The target was the ribonuclease VapC from Actinomycetes: MRQEQFLVDASALVRLTRDDTAIEMWGRQLTAGLLAVCPVTELEILYSARSPAHRDELRTLLREAFTGVLVPDRVWERAADVQAAMTDRGTHRSAGPVDLLVAACAELLDLTLLHYDADFDAVAVVTGQRTRWLAEPGSIA

The starting design was a 72-residue minibinder: MSEIEEYIEKVIDEVEENPELFDYYLEFFKKVVKEEAEKIEDPEERELYEKEGNRIIFFRFAEYARRKRRRR

Here is the predicted structure of the unmutated complex.
């Protein structure tokens, strides 16, 4: 039986990098190589860098500790289709463009989306993709 | 912190062979980080050191495990 693999959204990734309770909950999966990061999320994380040195440290952390994946060719088309479907339901403002791209990446790669952001619940209503909260909502900052 | 990181590298093979030892070594290294943090006089720096040290332990385990898998 194949172990479940996750694509880590920025909302979960930030908490994994700064909160020892969060990383303790997921550290075995991280060590086992089951937590993936795509380039879209890497850009989001590196946006928070305070200096060139800090950026290099963050980039090294993401590249060395997490499993890297590429953005699938059809991610833009899928993200747009999902946005259109959310618009039909009146919920399209619940997920921004970056969230849609990350969710589409997870869906197209058949990875469970690991997050800490209720916006992905609204996306999953449309896509039916697997999502997982990093921890019970509200239980960590 | 470099001493803790070096030690993690030495035990990674054992942890990969015996995954139950992950929790054992994790608690051991967290204790060492706490002892190092207690030498810091400023409470704010002490807390930051301990939090950063605990996070580094997990990421070093992941890095060294990944390096071992790539070199095999």
């Amino acid at each position: 039986m194949r172990q479940e693999q996750f694509l880590v959204d920025a909302s979960a990734l930030v908490r994994l990098t700064r909160d020892d309770t969060a990383i303790e909950m997921w550290g075995r999966q991280l060590t086992a190589g089951l937590l993936a990061v795509c380039p879209v999320t890497e850009l989001e994380i590196l946006y928070s860098a305070r200096s060139p040195a800090h950026r290099d440290e963050l980039r090294t952390l993401l590249r060395e500790a997490f499993t890297g994946v590429l953005v699938p060719d059809r991610v833009w088309e899928r993200a747009a289709d999902v946005q259109a479907a959310m618009t039909d339901r009146g919920t399209h403002r619940s997920a921004g463009p970056v969230d849609l791209l990350v969710a589409a990446c997870a869906e197209l790669l058949d990875l469970t989306l690991l997050h800490y952001d209720a916006d992905f619940d609204a996306v999953a209503v449309v896509t039916g993709q697997r999502t997982r909260w990093l921890a019970e909502p509200g239980s960590i900052a | 912190m470099s001493e803790i990181e070096e030690y993690i590298e030495k035990v990674i093979d054992e942890v990969e062979e015996n995954p139950e030892l992950f929790d054992y070594y994790l608690e051991f290294f967290k204790k060492v980080v706490k002892e190092e943090a207690e030498k810091i006089e400023d409470p704010e720096e002490r807390e930051l050191y301990e939090k950063e040290g605990n996070r580094i332990i997990f990421f070093r385990f992941a890095e060294y495990a990944r390096r071992k898998r790539r070199r095999r």

This helical binder had no reliably modelled position on the target. All structures and binding effects here were computed, with no experimental measurement behind them.

## Round 1

F59N replaced an aromatic side chain in binder helix 3, where no contacts could yet be assigned, with a small polar one. It was predicted to destabilize the complex. The binder remained unplaced, so contacts offered no explanation, and the starting design stayed the current lead.

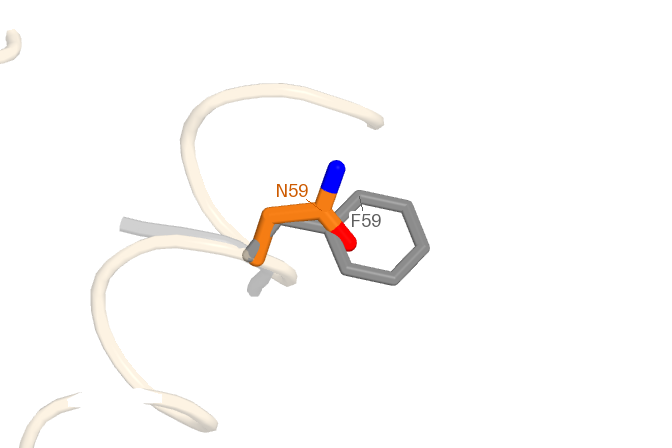
F59N with the old binder overlaid on the new pose, old side chain gray and new orange; target residues, blue in close-ups, are too distant to appear. The close-ups each come from a single predicted structure, whose polar contacts are dashed; the text follows the consensus of the predictions, so the two can differ.

## Round 2

F22Y added a hydroxyl to a ring in binder helix 2, also without assignable contacts. A large stabilization was predicted, and this became the current lead. The binder now had a defined position, with Y22 against target G27, R28 and T31. Tyrosine may suit this partly polar surface by combining a flat ring with a hydrogen-bonding tip.

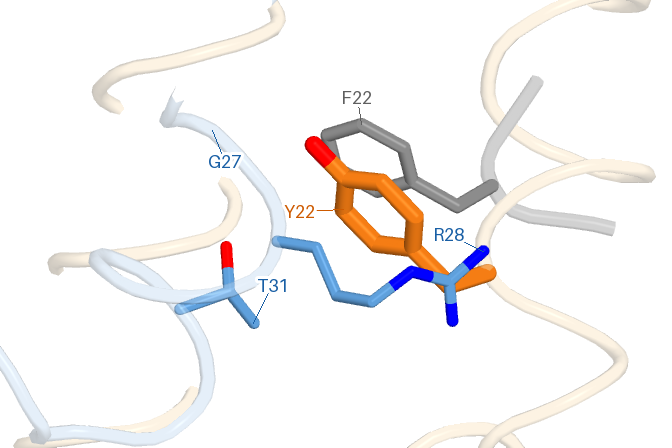
F22Y beside target G27, R28 and T31.

## Round 3

F58H altered a helix 3 residue resting on target I23 and E24. It was predicted to stabilize the complex and was kept. Histidine preserved that packing and added a hydrogen bond to E24, probably suiting the acid better than phenylalanine had. Binder F59 also reached target F66, and binder A62 hydrogen-bonded through its backbone to target T31.

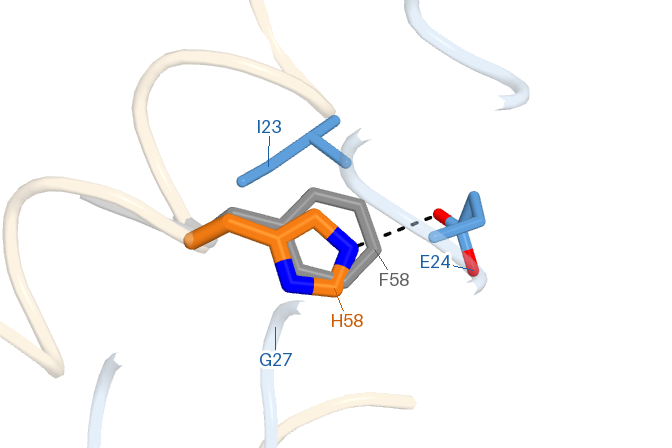
F58H with target I23, E24 and G27.

## Round 4

K51Q+R55K+F59V changed helix 3. K51 had touched target D20, R55 had hydrogen-bonded to the target T17 backbone, and F59 had lain against target T17, I23, L30, L61 and F66. The set was predicted to destabilize the complex greatly and was dropped. No dependable pose survived. Valine may have underfilled the hydrophobic patch, though its effect was not isolated.

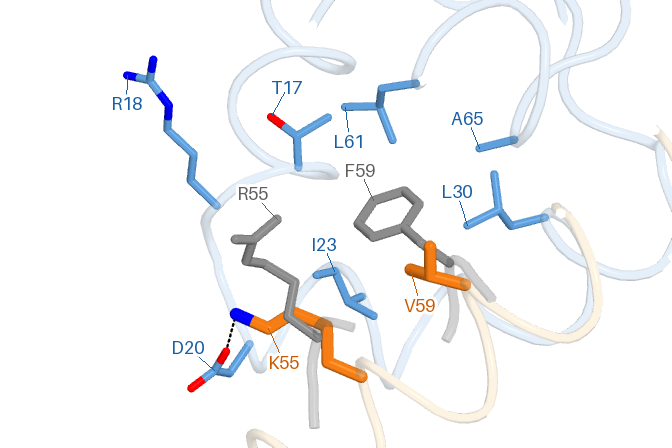
F59V and R55K near target T17, D20, I23, L30 and L61.

## Round 5

In D23E+A62M+E63R, binder D23 on helix 2 had formed a salt bridge with target R28. On helix 3, A62 had nestled against target L30 and A65, and E63 against target E64 and A65. Strong destabilization was predicted, leaving the lead unchanged. The binder's placement became uncertain, perhaps because methionine crowded alanine's close fit.

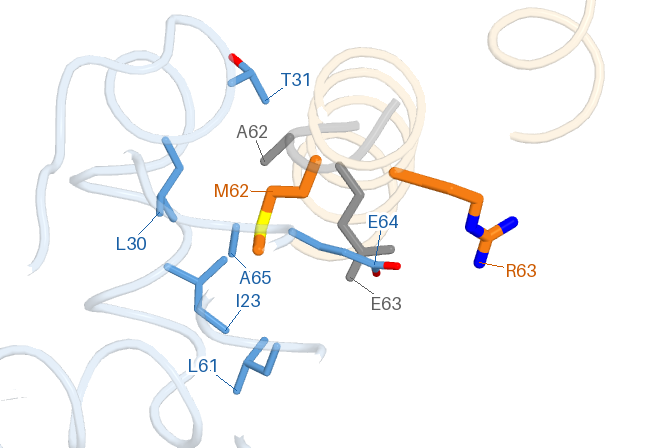
A62M and E63R among target L30, T31, E64 and A65.

## Round 6

D23A+A62S+R69Q revisited the binder's bridge to target R28 and its contact with target L30 and A65. In helix 3, R69 had hydrogen-bonded to the target T31 backbone. These replacements were predicted to destabilize the complex severely and were discarded. The pose was lost, possibly through removing the salt bridge or putting a hydroxyl against nonpolar side chains.

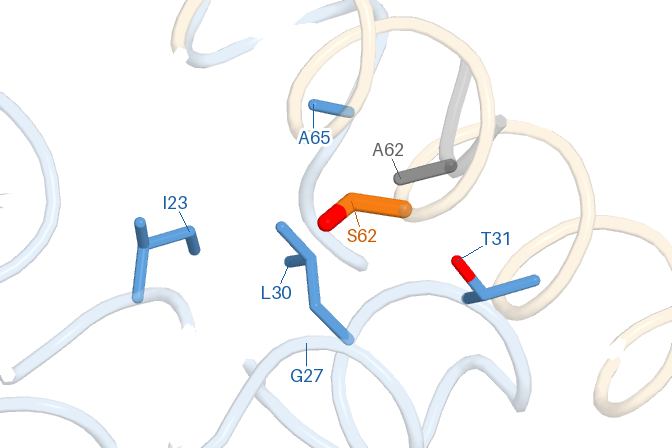
A62S overlaid on the earlier pose, near target L30, T31 and A65.

## Round 7

K51R exchanged the helix 3 lysine touching target D20 for arginine. Predicted stability was essentially unchanged, and the current lead stood. Arginine formed a salt bridge with D20, whose benefit may have been offset by the cost of pulling both charges from water.

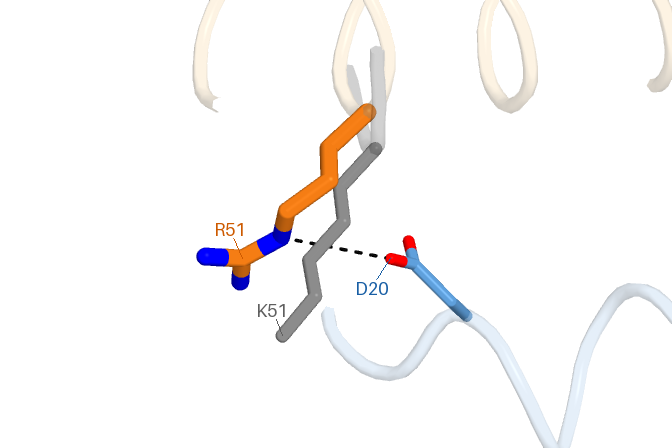
K51R next to target D20.

## Round 8

Y7Q+K51R+R66K combined that replacement with changes at helix 1 Y7, which had no lasting target contact, and helix 3 R66, which had touched target E64 and hydrogen-bonded to the backbone of target R63 and F66. The combination was predicted to stabilize the complex and was carried forward. R51 packed and formed a salt bridge with target D20, K66 retained the backbone bonds, and Q7 stayed clear. Since K51R alone had been neutral, the others probably contributed, but the contacts did not show how.

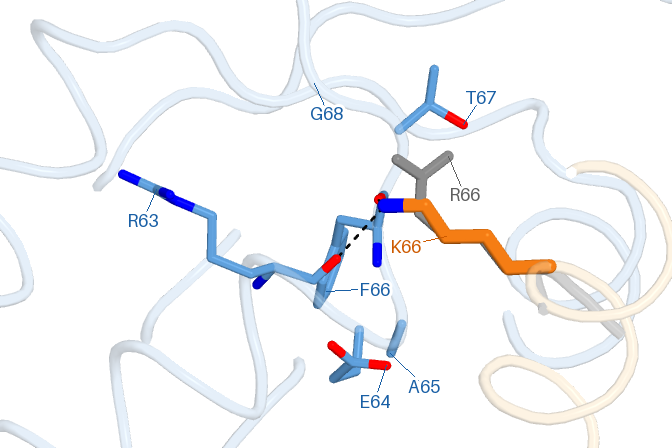
R66K beside target R63, E64 and F66.

## Round 9

L26A+E36L+E63M changed two helix 2 residues without persistent target contacts, along with binder E63, which sat against the like-charged target E64. The result, predicted to stabilize the complex, became the current lead. M63 packed on target L61, E64 and A65, plausibly trading repulsion for nonpolar contact, although A26 and L36 may have helped indirectly. Binder H58 lost its hydrogen bond to target E24 but reached target G27.

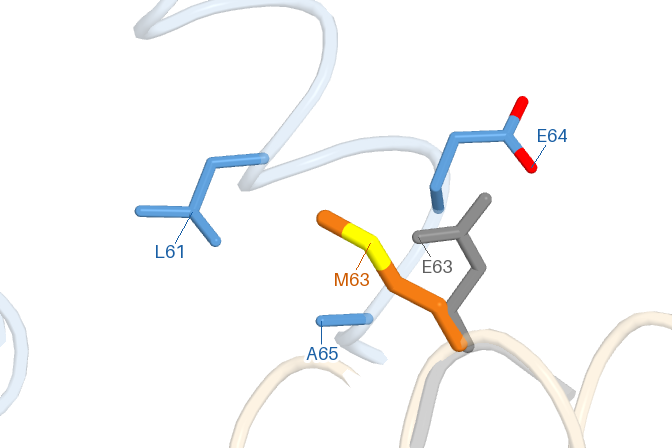
E63M with target L61, E64 and A65.

## Round 10

E20K+F59Y+R67L involved helix 2 E20, which grazed target R28, and helix 3 residues F59, on the hydrophobic patch, and R67, without regular contact. Modelling predicted a much less stable complex, so the set was rejected. No reliable placement remained. Burying a hydroxyl near target L30 and L61 could have been costly, as could putting lysine near target R28.

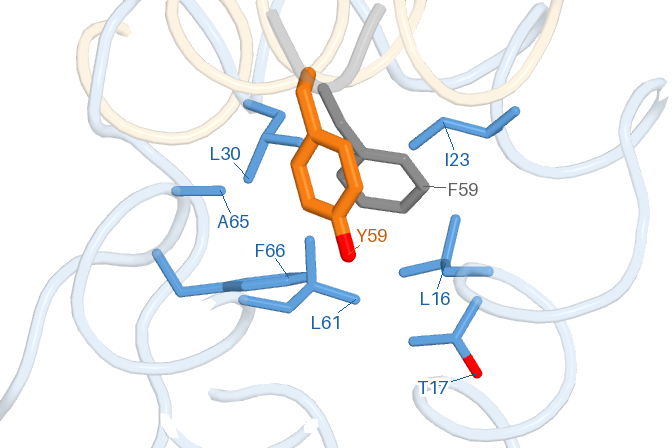
F59Y overlaid on the earlier pose, among target I23, L30, L61 and F66.

## Round 11

P19R+Y22W+H58E replaced helix 2 P19, which brushed target R28, and Y22, which lay on target G27, R28 and T31 and hydrogen-bonded to the G27 backbone. Helix 3 H58 had covered target I23, E24 and G27. The trio was predicted to destabilize the complex sharply and was set aside. Docking became uncertain. Tryptophan lacked the hydroxyl, while R19 and E58 risked repulsion from target R28 and E24, respectively.

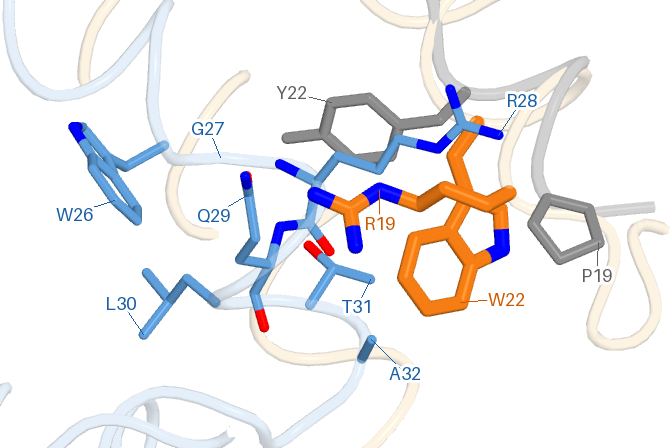
Y22W and P19R overlaid on the earlier pose, near target G27, R28 and T31.

## Round 12

E20R+A65S changed the binder glutamate skimming target R28 and the helix 3 alanine resting on target T31. A large loss of stability was predicted, and the lead held. The pose dissolved, as in round 10, which also made position 20 positive. Repulsion from target R28 would fit both results, though serine could also have contributed here.

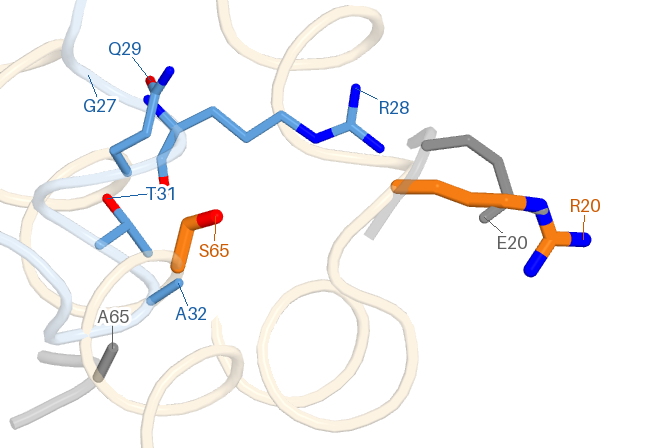
A65S and E20R overlaid on the earlier pose, near target R28 and T31.

## Round 13

K30R+K66R replaced the helix 2 lysine salt-bridged to target E24 and the helix 3 lysine bonded to the backbone of target R63 and F66. The pair was predicted to destabilize the complex and was not kept. R30 lost steady contact, and R66 only packed on target E64. Arginine at 66 had made those backbone bonds earlier, so their loss probably depended on context.

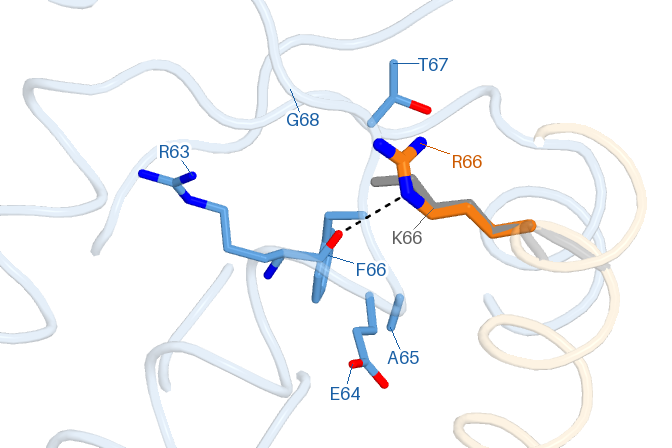
K66R beside target R63, E64 and F66.

## Round 14

A62K+K66E altered the helix 3 alanine against target L30 and A65 and the lysine bonded to the target backbone. Heavy destabilization was predicted, and neither replacement was retained. The binder had no clear position. Lysine was probably too large at 62, while glutamate at 66 could not donate hydrogen bonds and risked repelling target E64.

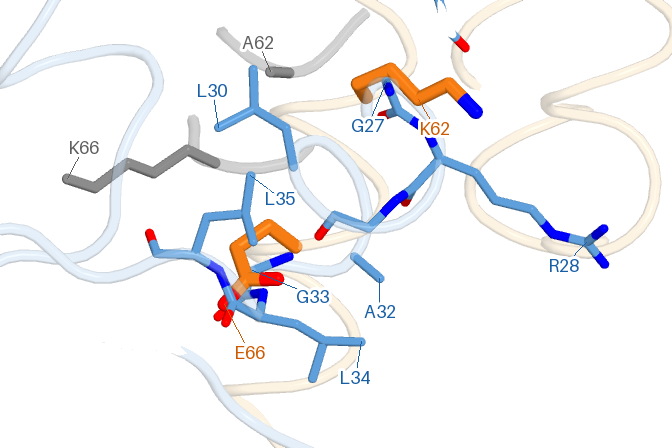
K66E and A62K overlaid on the earlier pose, near target G27, L30 and G33.

## Round 15

H58R+F61Y+R70M changed helix 3, where H58 had lain on target I23, E24 and G27, F61 had touched target T31, and R70 had paired with target E64. This variant was predicted to destabilize the complex greatly and was abandoned. Its pose was undefined. Losing the compact ring or the salt bridge might explain this, but neither was tested alone.

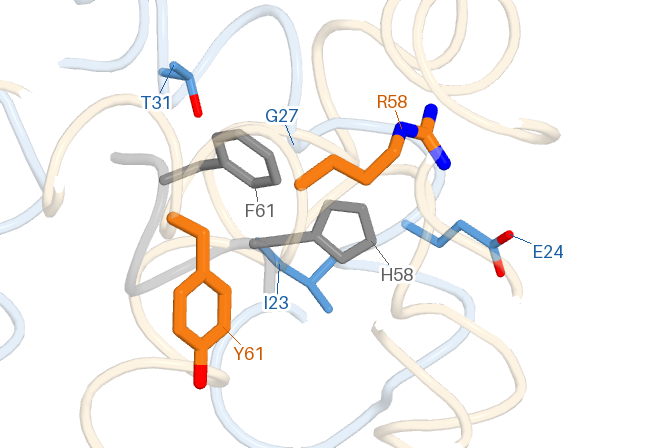
H58R and F61Y overlaid on the earlier pose, near target I23, E24, G27 and T31.

## Round 16

E16I+R55I replaced helix 1 E16, which had no sustained contact, and helix 3 R55, which had hydrogen-bonded to the target T17 backbone and touched target R18, D20 and I23. Together they were predicted to stabilize the complex, giving a new lead. I55 packed along target T17, R18, D19, D20 and I23, and binder F59 additionally reached target L16 and A65. With I16 still off the interface, closer nonpolar packing at 55 seemed the likelier cause.

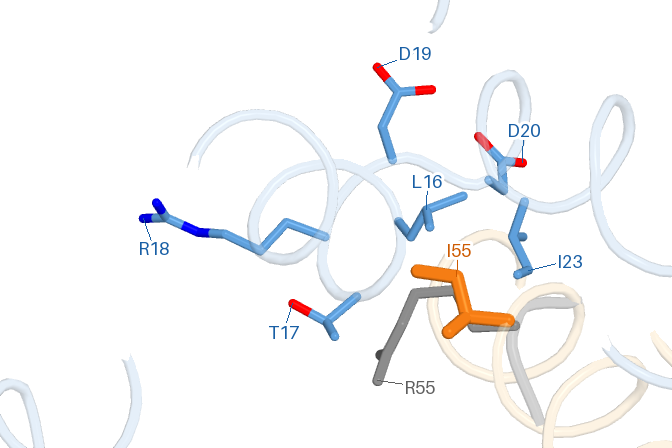
R55I along target T17, R18, D19, D20 and I23.

## Round 17

K30L+K66Q+R69P replaced the binder residues that bridged to target E24, bonded to the backbone of target R63 and F66, and bonded to the target T31 backbone, respectively. The complex was predicted to be far less stable, and the lead stayed. The pose shifted: L30 only grazed target E24, Q66 merely packed on target E64, and P69 lost contact. Those missing polar links probably mattered, and proline may have disrupted helix 3.

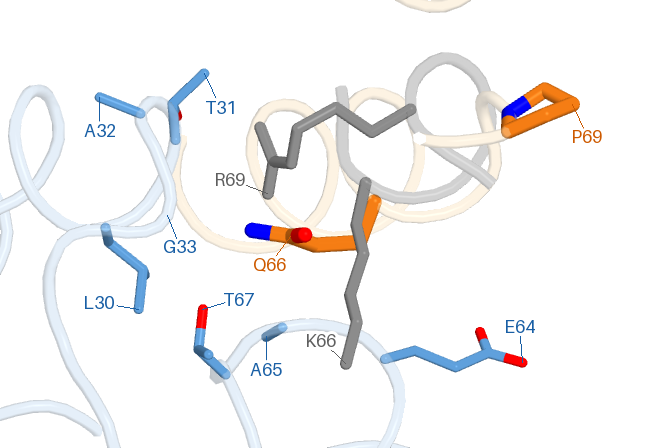
K66Q and R69P near target T31, E64 and A65.

## What the target favored

The best design, from round 16, carried Y7Q+E16I+F22Y+L26A+E36L+K51R+R55I+F58H+E63M+R66K and was predicted to form a far more stable complex than the start, with a confidently modelled interface.

Its sequence was: MSEIEEQIEKVIDEVIENPELYDYYAEFFKKVVKELAEKIEDPEERELYEREGNIIIHFRFAMYAKRKRRRR

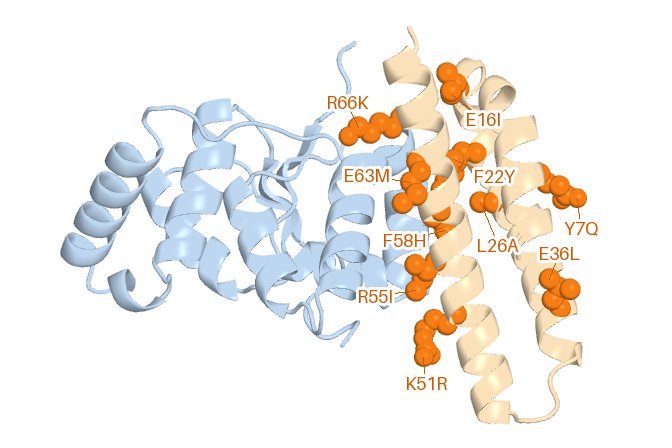
The final complex, with the target pale blue, the binder pale orange and side chains differing from the start as orange spheres.

The predictions favored a nonpolar center on binder helix 3: F59 on the patch around target I23, L30, L61 and F66, flanked by I55, M63 and a small A62. Tyrosine at binder 22 and histidine at 58, beside target G27, had the clearest support, since each was introduced alone.

Around this center, the favored design matched charges, with binder D23 facing target R28, K30 facing target E24, and R51 near target D20. Binder K66 and R69 supplied hydrogen bonds to the target backbone.

The predictions argued against smaller or more polar residues at binder 59, anything larger than alanine at 62, positive charge near target R28, acids facing target E24 or E64, and removing the outer polar links. Most of these cautions came from combined replacements, so they remain tentative for any single position.